Mutating a nanobody against a Lactococcus winged helix-turn-helix protein

The target was a winged helix-turn-helix domain-containing protein from Lactococcus, possibly a single domain of it: MIQRLKYSMIWIRNEVLMMGKISQSDRILQFIKEKGSITRLQAANEVGAFELSARIVELEREGYTFIKEPIKVKNRYGDTVRVMQYSLFGE

The starting nanobody binder, numbered sequentially along its chain: QVQLQESGGGLVQAGGSLRLSCAASEHTSNLISAGWFRQAPGKEREFVAAIKVDNGNTYYADSVKGRFTISRDNAKRTQYLQMSSLKPEDTAVYYCAALLRLSSTSGFDTRNYWGQGTQVTVSS

In silico complex, binder last:
């Protein structure tokens, strides 16, 4: 319950920042330029974007082309989990 | 305006090979990367392969690594996809793509151009 309220407050803050939608998309693009790719967890933790797939759709509408690949990563418990990785065509 | 035209698609038996070509209608000095994507019925278009013009580095989707080879002849403005060990799951419309820098030094001031697509059908 308390963790959900904390995430709800983070979501509300990000919605206020979504009035500056171009700057959040710019942060995602910059992250990809610097790191090569982005996942949903990275977007939430490093960029403050909790709706990465929606931002990717918006960027695609602006003319960006993404490479979307499932990848396997190890979590802190050693489990292999699958996550979607986004990178830019041409990077 | 750049136009891209794919050729070389068709029907092939599993285990067979095809070579796709994609020719551009005009020379562009601003080409950053050339690539191939594919789309099977009812699925999203997915990345297949890319080559960066400046260094020749190539990139492949995991599903095609070791079987497909991308190359480019800059003088002919043509990119190629050599497909080998074809499987029925490679059946799709294949689209070539070209990423051009428009007018800025920013990496986000670019435009992707698409071909019309060529059908590849792998039967078994």
């Amino acid at each position: 319950m308390i963790q959900r309220l904390k995430y709800s407050m983070i979501w509300i803050r990000n919605e206020v920042l979504m009035m500056g939608k171009i700057s959040q998309s710019d942060r995602i693009l910059q992250f990809i330029k610097e790191k090569g790719s982005i996942t949903r967890l990275q977007a939430a933790n490093e960029v403050g974007a909790f709706e990465l797939s929606a931002r990717i759709v918006e960027l695609e509408r602006e003319g960006y082309t993404f490479i979307k690949e499932p990848i396997k990563v190890k979590n802190r418990y050693g489990d292999t989990v699958r996550v979607m990785q986004y990178s830019l065509f041409g990077e | 305006q750049v136009q891209l035209q794919e050729s070389g698609g068709g029907l092939v038996q599993a285990g067979g090979s095809l070579r796709l070509s994609c020719a551009a209608s005009e020379h562009t000095s601003n080409l950053i990367s050339a690539g191939w994507f594919r789309q099977a019925p009812g699925k999203e278009r997915e990345f297949v392969a890319a080559i960066k013009v400046d260094n020749g580095n190539t990139y492949y989707a995991d599903s095609v690594k070791g079987r497909f080879t991308i190359s480019r002849d800059n003088a002919k403005r043509t990119q190629y996809l050599q497909m080998s060990s074809l499987k029925p799951e490679d059946t799709a419309v294949y689209y070539c793509a070209a990423l051009l820098r428009l007018s800025s030094t920013s990496g986000f001031d670019t435009r992707n151009y698409w071909g019309q697509g060529t059908q590849v059908t792998v039967s078994s």

Nothing was measured in the lab: all structures and outcomes were computed predictions.

Design 1. After Asp109Ser, the binder was predicted to hold the target far more loosely than the starting design, which remained the current lead. Asp109, in the binder's CDR3 loop, had no stable contact with the target, yet the mutant could not be docked reliably. The contacts did not explain this, though the aspartate may have supported the loop's shape.

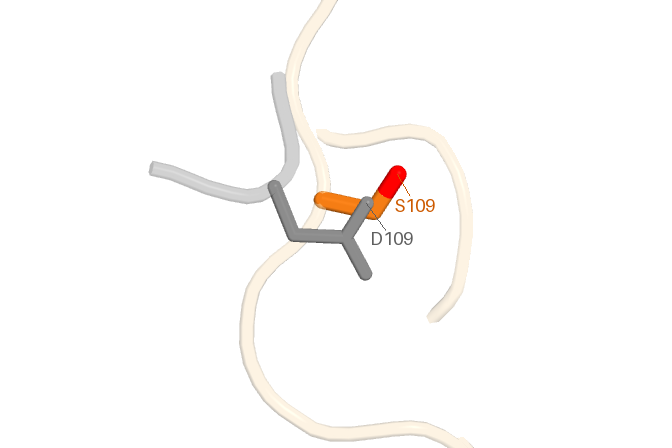
Asp109Ser overlaid on the earlier pose, with the old side chain gray and the new one orange; target residues, blue in these close-ups, are too distant to appear. Dashes in these pictures mark polar contacts in a single prediction; the discussion ignores those that don't recur across predictions.

Design 2. With Ser33Gly + Gly35Pro + Lys52Arg + Phe108Leu, predicted affinity fell far below that of the current lead. In CDR1, Ser33 had rested against target Phe89 and hydrogen-bonded to the target's Gly90 backbone, while Gly35 grazed the same ring. Lys52 in CDR2 had brushed target Gly90 and Glu91, and Phe108 in CDR3 had lain against target Leu29, Lys33 and Tyr64. No reliable pose remained, and no single mutation could be blamed.

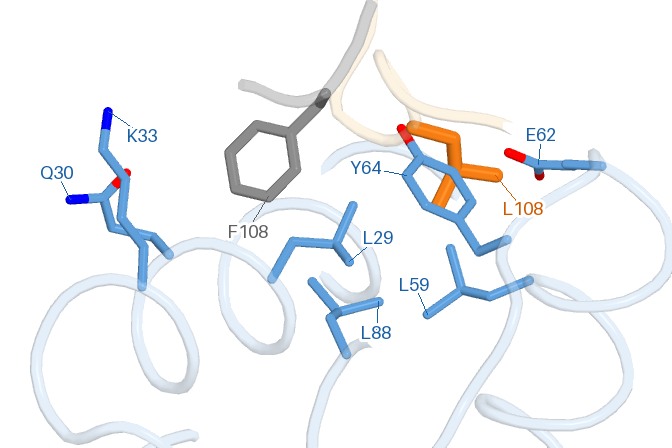
Phe108Leu overlaid on the earlier pose, near target Leu29, Lys33 and Tyr64.

Design 3. Gly35Lys sent predicted binding far down from the current lead. The glycine had sat at the edge of target Phe89, and with lysine the placement became uncertain. A long, charged side chain probably crowded the space that the target's ring needed.

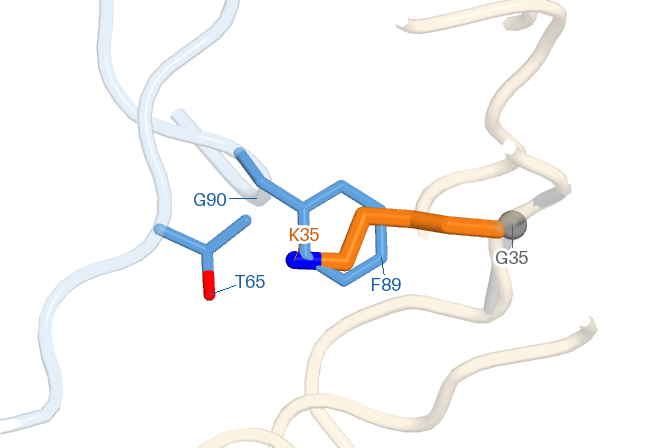
Gly35Lys overlaid on the earlier pose, near target Thr65, Phe89 and Gly90.

Design 4. After Phe108Tyr, the modelled hold was looser than the current lead's. Besides its side-chain contacts, Phe108 had made a backbone hydrogen bond to target Tyr64. Tyrosine adds only a hydroxyl, but the pose became unreliable, perhaps because the rigid ring could not position that group comfortably.

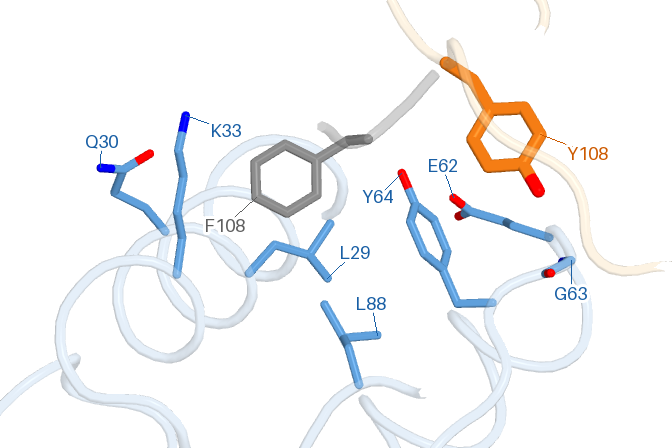
Phe108Tyr overlaid on the earlier pose, near target Leu29, Lys33 and Tyr64.

Design 5. Following Ile32Leu, predicted affinity decreased relative to the current lead. Ile32 in CDR1 had only skimmed target Gly90, yet leucine left the docking uncertain. The two residues differ in branching rather than size, so local loop shape may have mattered.

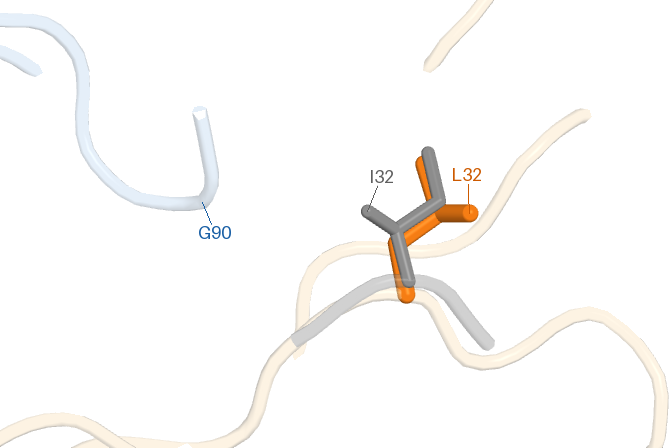
Ile32Leu beside target Gly90.

Design 6. Phe108Lys brought predicted binding up, and this design became the current lead. The ring's contacts with target Leu29, Lys33 and Tyr64 gave way to a lysine that lay against target Glu62 and hydrogen-bonded to its backbone. A flexible, polar side chain apparently suited this spot better than either aromatic ring.

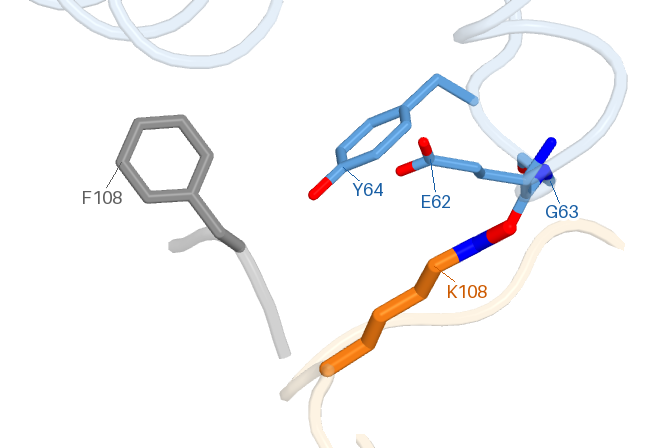
Phe108Lys near target Glu62, Gly63 and Tyr64, with the old binder overlaid on the new pose.

Design 7. After Leu99Asn, the binder was expected to hold more tightly than the current lead, and the mutation was kept. This CDR3 position still touched target Phe89 and Gly90, but the pose shifted. Binder Ile32 gained contact with target Glu91, binder Phe47 met target Lys68, and binder Ser33 hydrogen-bonded to the target's Phe89 backbone. A potentially repulsive approach of binder Asp62 to target Glu69 disappeared, as did binder Glu44's salt bridge to target Lys68 and binder Asn112's contact with target Phe89. The benefit plausibly came from this overall reseating.

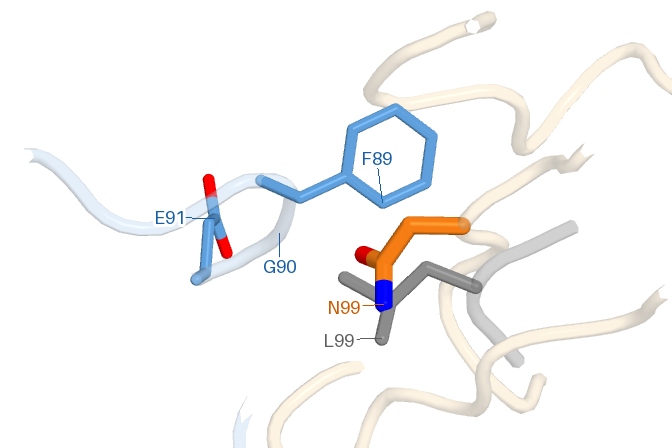
Leu99Asn beside target Phe89, Gly90 and Glu91.

Design 8. With Thr28Ile + Asn57Arg + Leu100Ile + Thr110Ser, predicted affinity increased over the current lead, and all four were carried forward. Binder position 57 in CDR2, previously out of contact, now formed a salt bridge with target Glu69, although binder Tyr60 lost a backbone hydrogen bond to that residue. Binder positions 28 and 100 stayed clear of the target, and 110 still grazed target Glu91. The new charge pair was a plausible contributor, but this design could not separate the four effects.

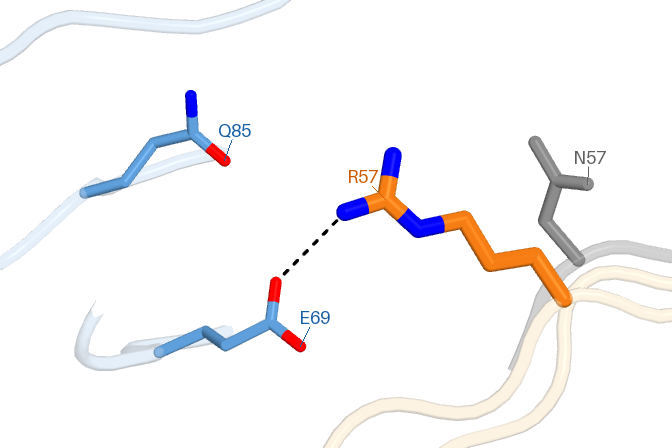
Asn57Arg near target Glu69 and Gln85.

Design 9. Arg101His left predicted binding about level with the current lead and was not kept. The CDR3 arginine had no lasting target contact, and histidine merely brushed target Glu91, suggesting that little depended on this side chain.

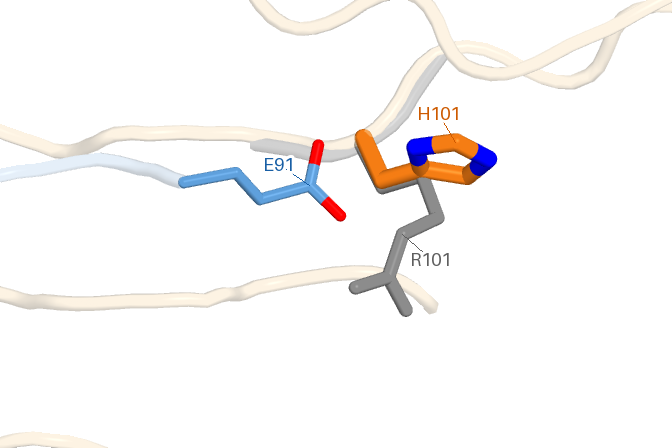
Arg101His near target Glu91.

Design 10. After Ser33Phe + Ala34Ser + Gly107Asp + Ser110Pro, the computed hold was far looser than the current lead's, with no dependable pose. Binder Ser33 had touched and hydrogen-bonded to target Phe89, with binder Ala34 just alongside. In CDR3, Gly107 had been out of contact and Ser110 had skimmed target Glu91. Phenylalanine may have crowded the site, or proline may have strained the loop, but neither was tested alone.

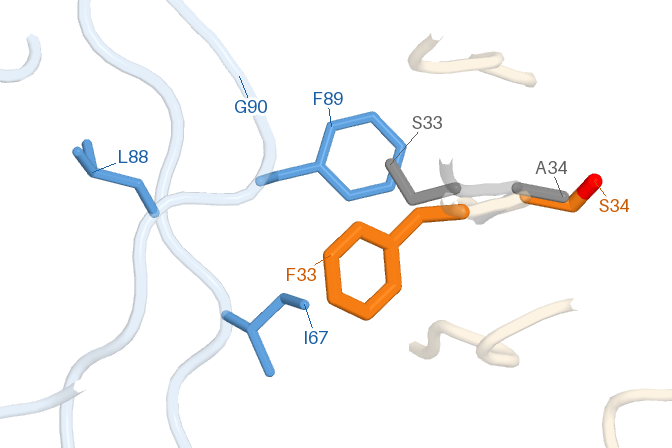
Ser33Phe + Ala34Ser near target Ile67, Leu88, Phe89 and Gly90.

Design 11. Following Tyr59Met, predicted affinity dropped far below the current lead's. The CDR2 tyrosine had spanned target Ile67 and Glu69, whereas methionine reached only Ile67. The pose shifted, moving binder Ile32 from target Glu91 to Gly90, moving binder Ser33's hydrogen bond to the same glycine, and separating binder Phe47 from target Lys68. The broad ring probably braced the binder against this strand.

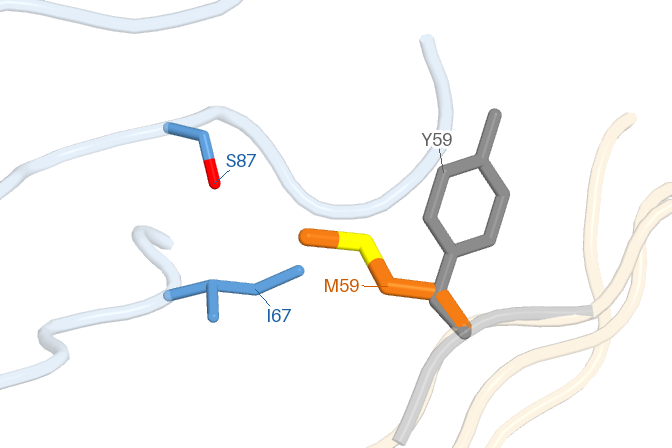
Tyr59Met near target Ile67 and Ser87, with the old binder overlaid on the new pose.

Design 12. Ala97Ile took predicted binding down from the current lead. Both side chains, at the base of CDR3, touched target Phe89. With isoleucine, however, binder Phe47 lost target Lys68, binder Lys52 lost its hydrogen bond to the target's Gly90 backbone, and binder Lys65 lost its salt bridge to target Glu69. The extra bulk likely kept the surfaces from closing fully.

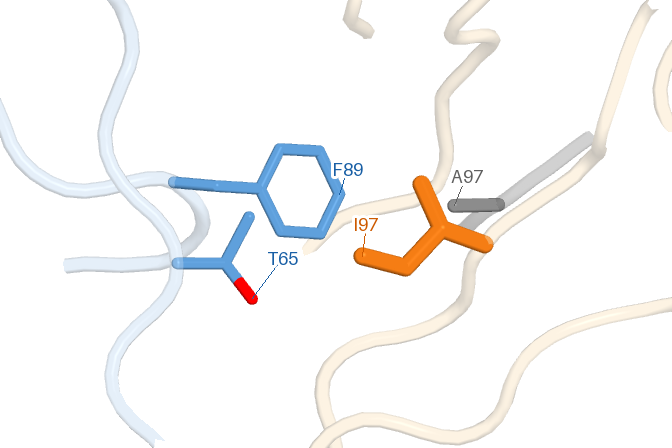
Ala97Ile beside target Thr65 and Phe89.

Design 13. After Arg57Leu, the binder was predicted to hold far more loosely than the current lead. Leucine could not replace the salt bridge to target Glu69 and made no stable contact. Binder Lys52 also lost its bond to the target's Gly90 backbone, while binder Asn112 regained contact with target Phe89. This single change supported an important role for the arginine.

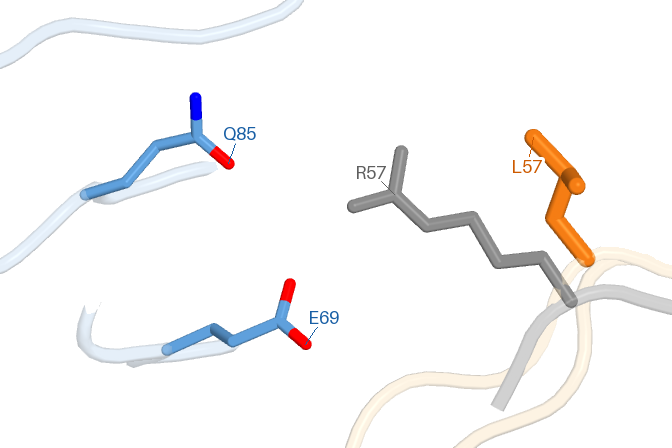
Arg57Leu near target Glu69 and Gln85.

Design 14. With Ile32Phe + Gly35Asp + Arg57Lys + Asn99Asp, expected affinity decreased sharply from the current lead, and the docking was unreliable. The original residues had met target Glu91, Phe89, Glu69 and the Phe89–Gly90 pair, respectively. Lysine preserved the positive charge, but placing aspartates beside a hydrophobic ring could have been costly. The individual effects remained unknown.

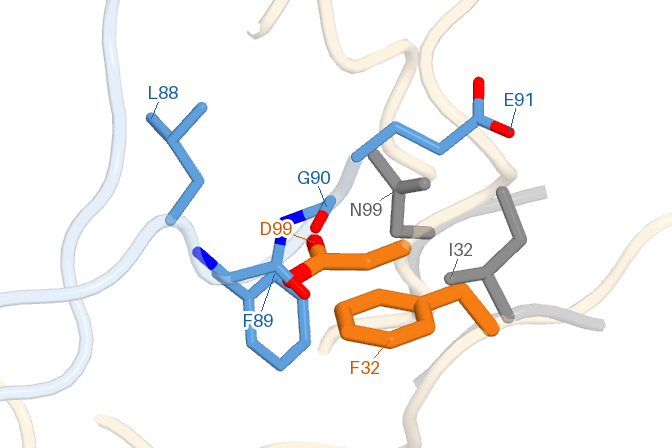
Ile32Phe + Asn99Asp overlaid on the earlier pose, near target Phe89, Gly90 and Glu91.

Design 15. Gly35Ser + Lys52Tyr + Lys108Glu + Asp109Leu put predicted binding far below the current lead, with no trustworthy placement. Binder Lys52 had hydrogen-bonded to the backbone of target Leu88, Phe89 and Gly90, an arrangement tyrosine was unlikely to reproduce. Binder positions 35, beside target Phe89, and 109, out of contact, had both proved sensitive before. Binder Lys108 by now had no stable target contact. Any of several changes could have caused the loss.

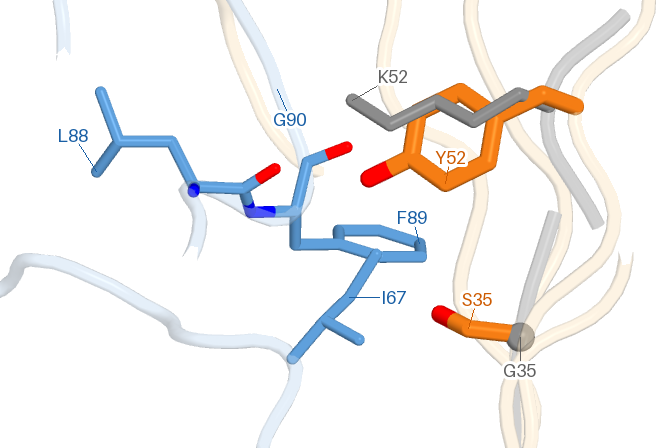
Lys52Tyr + Gly35Ser overlaid on the earlier pose, near target Leu88, Phe89 and Gly90.

Design 16. After Lys108Glu, the modelled hold was about as tight as the current lead's, and lysine was retained. The glutamate came near the like-charged target Glu91 without evident cost. Positive charge therefore seemed unnecessary here in this pose, pointing to the other mutations in design 15 as the source of its loss.

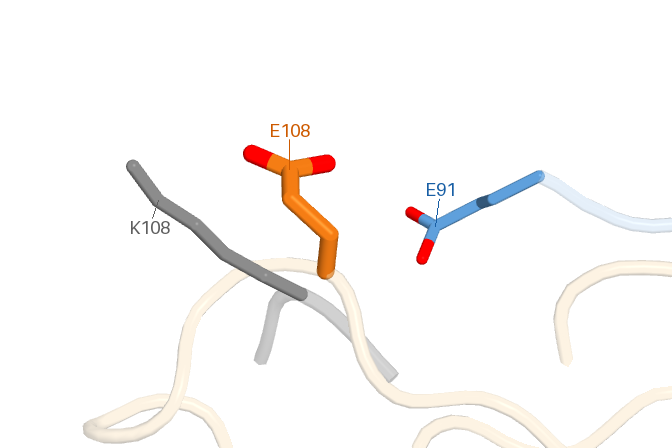
Lys108Glu near target Glu91.

The best overall was design 8, carrying Thr28Ile + Asn57Arg + Leu99Asn + Leu100Ile + Phe108Lys + Thr110Ser. It had a confidently modelled interface and was predicted to bind far better than the start.

Its sequence was: QVQLQESGGGLVQAGGSLRLSCAASEHISNLISAGWFRQAPGKEREFVAAIKVDNGRTYYADSVKGRFTISRDNAKRTQYLQMSSLKPEDTAVYYCAANIRLSSTSGKDSRNYWGQGTQVTVSS

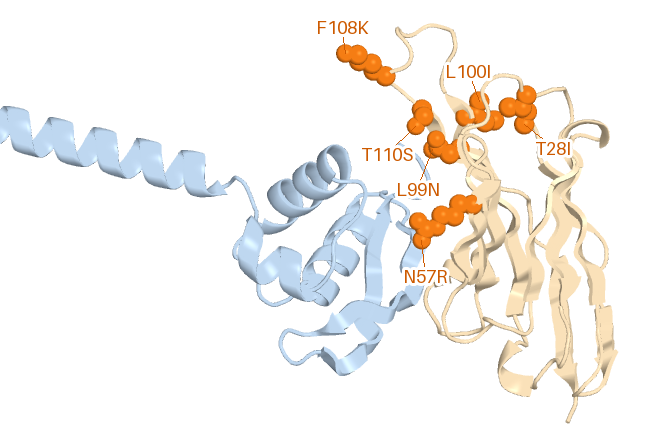
The final complex, with the target pale blue, the binder pale orange and the side chains that differ from the start as orange spheres.

The predictions favored a close fit around target Phe89, made by small or modest binder residues (Ser33, Gly35, Ala50, Ala97 and Asn99) together with the ring of Phe37. The target's Leu88–Gly90 backbone took hydrogen bonds from binder Lys52 and Ser33, and target Glu91 lay against binder Ile32. Along target Ile67–Glu69, the preferred partners were the binder's aromatic Phe47 and Tyr59, with positive Arg57 and Lys65 pairing with the glutamate. Target Thr65 met binder Phe37, Asn112 and Trp114, while binder Glu44 and Asp62 formed salt bridges with target Arg61 and Arg82, respectively.

On the binder, the predictions argued against added bulk at 35 or 97, leucine at 32 or 57, and methionine in place of the ring at 59. They favored a flexible, polar residue over an aromatic one at 108, and keeping Asp109 even though it made no stable contact with the target.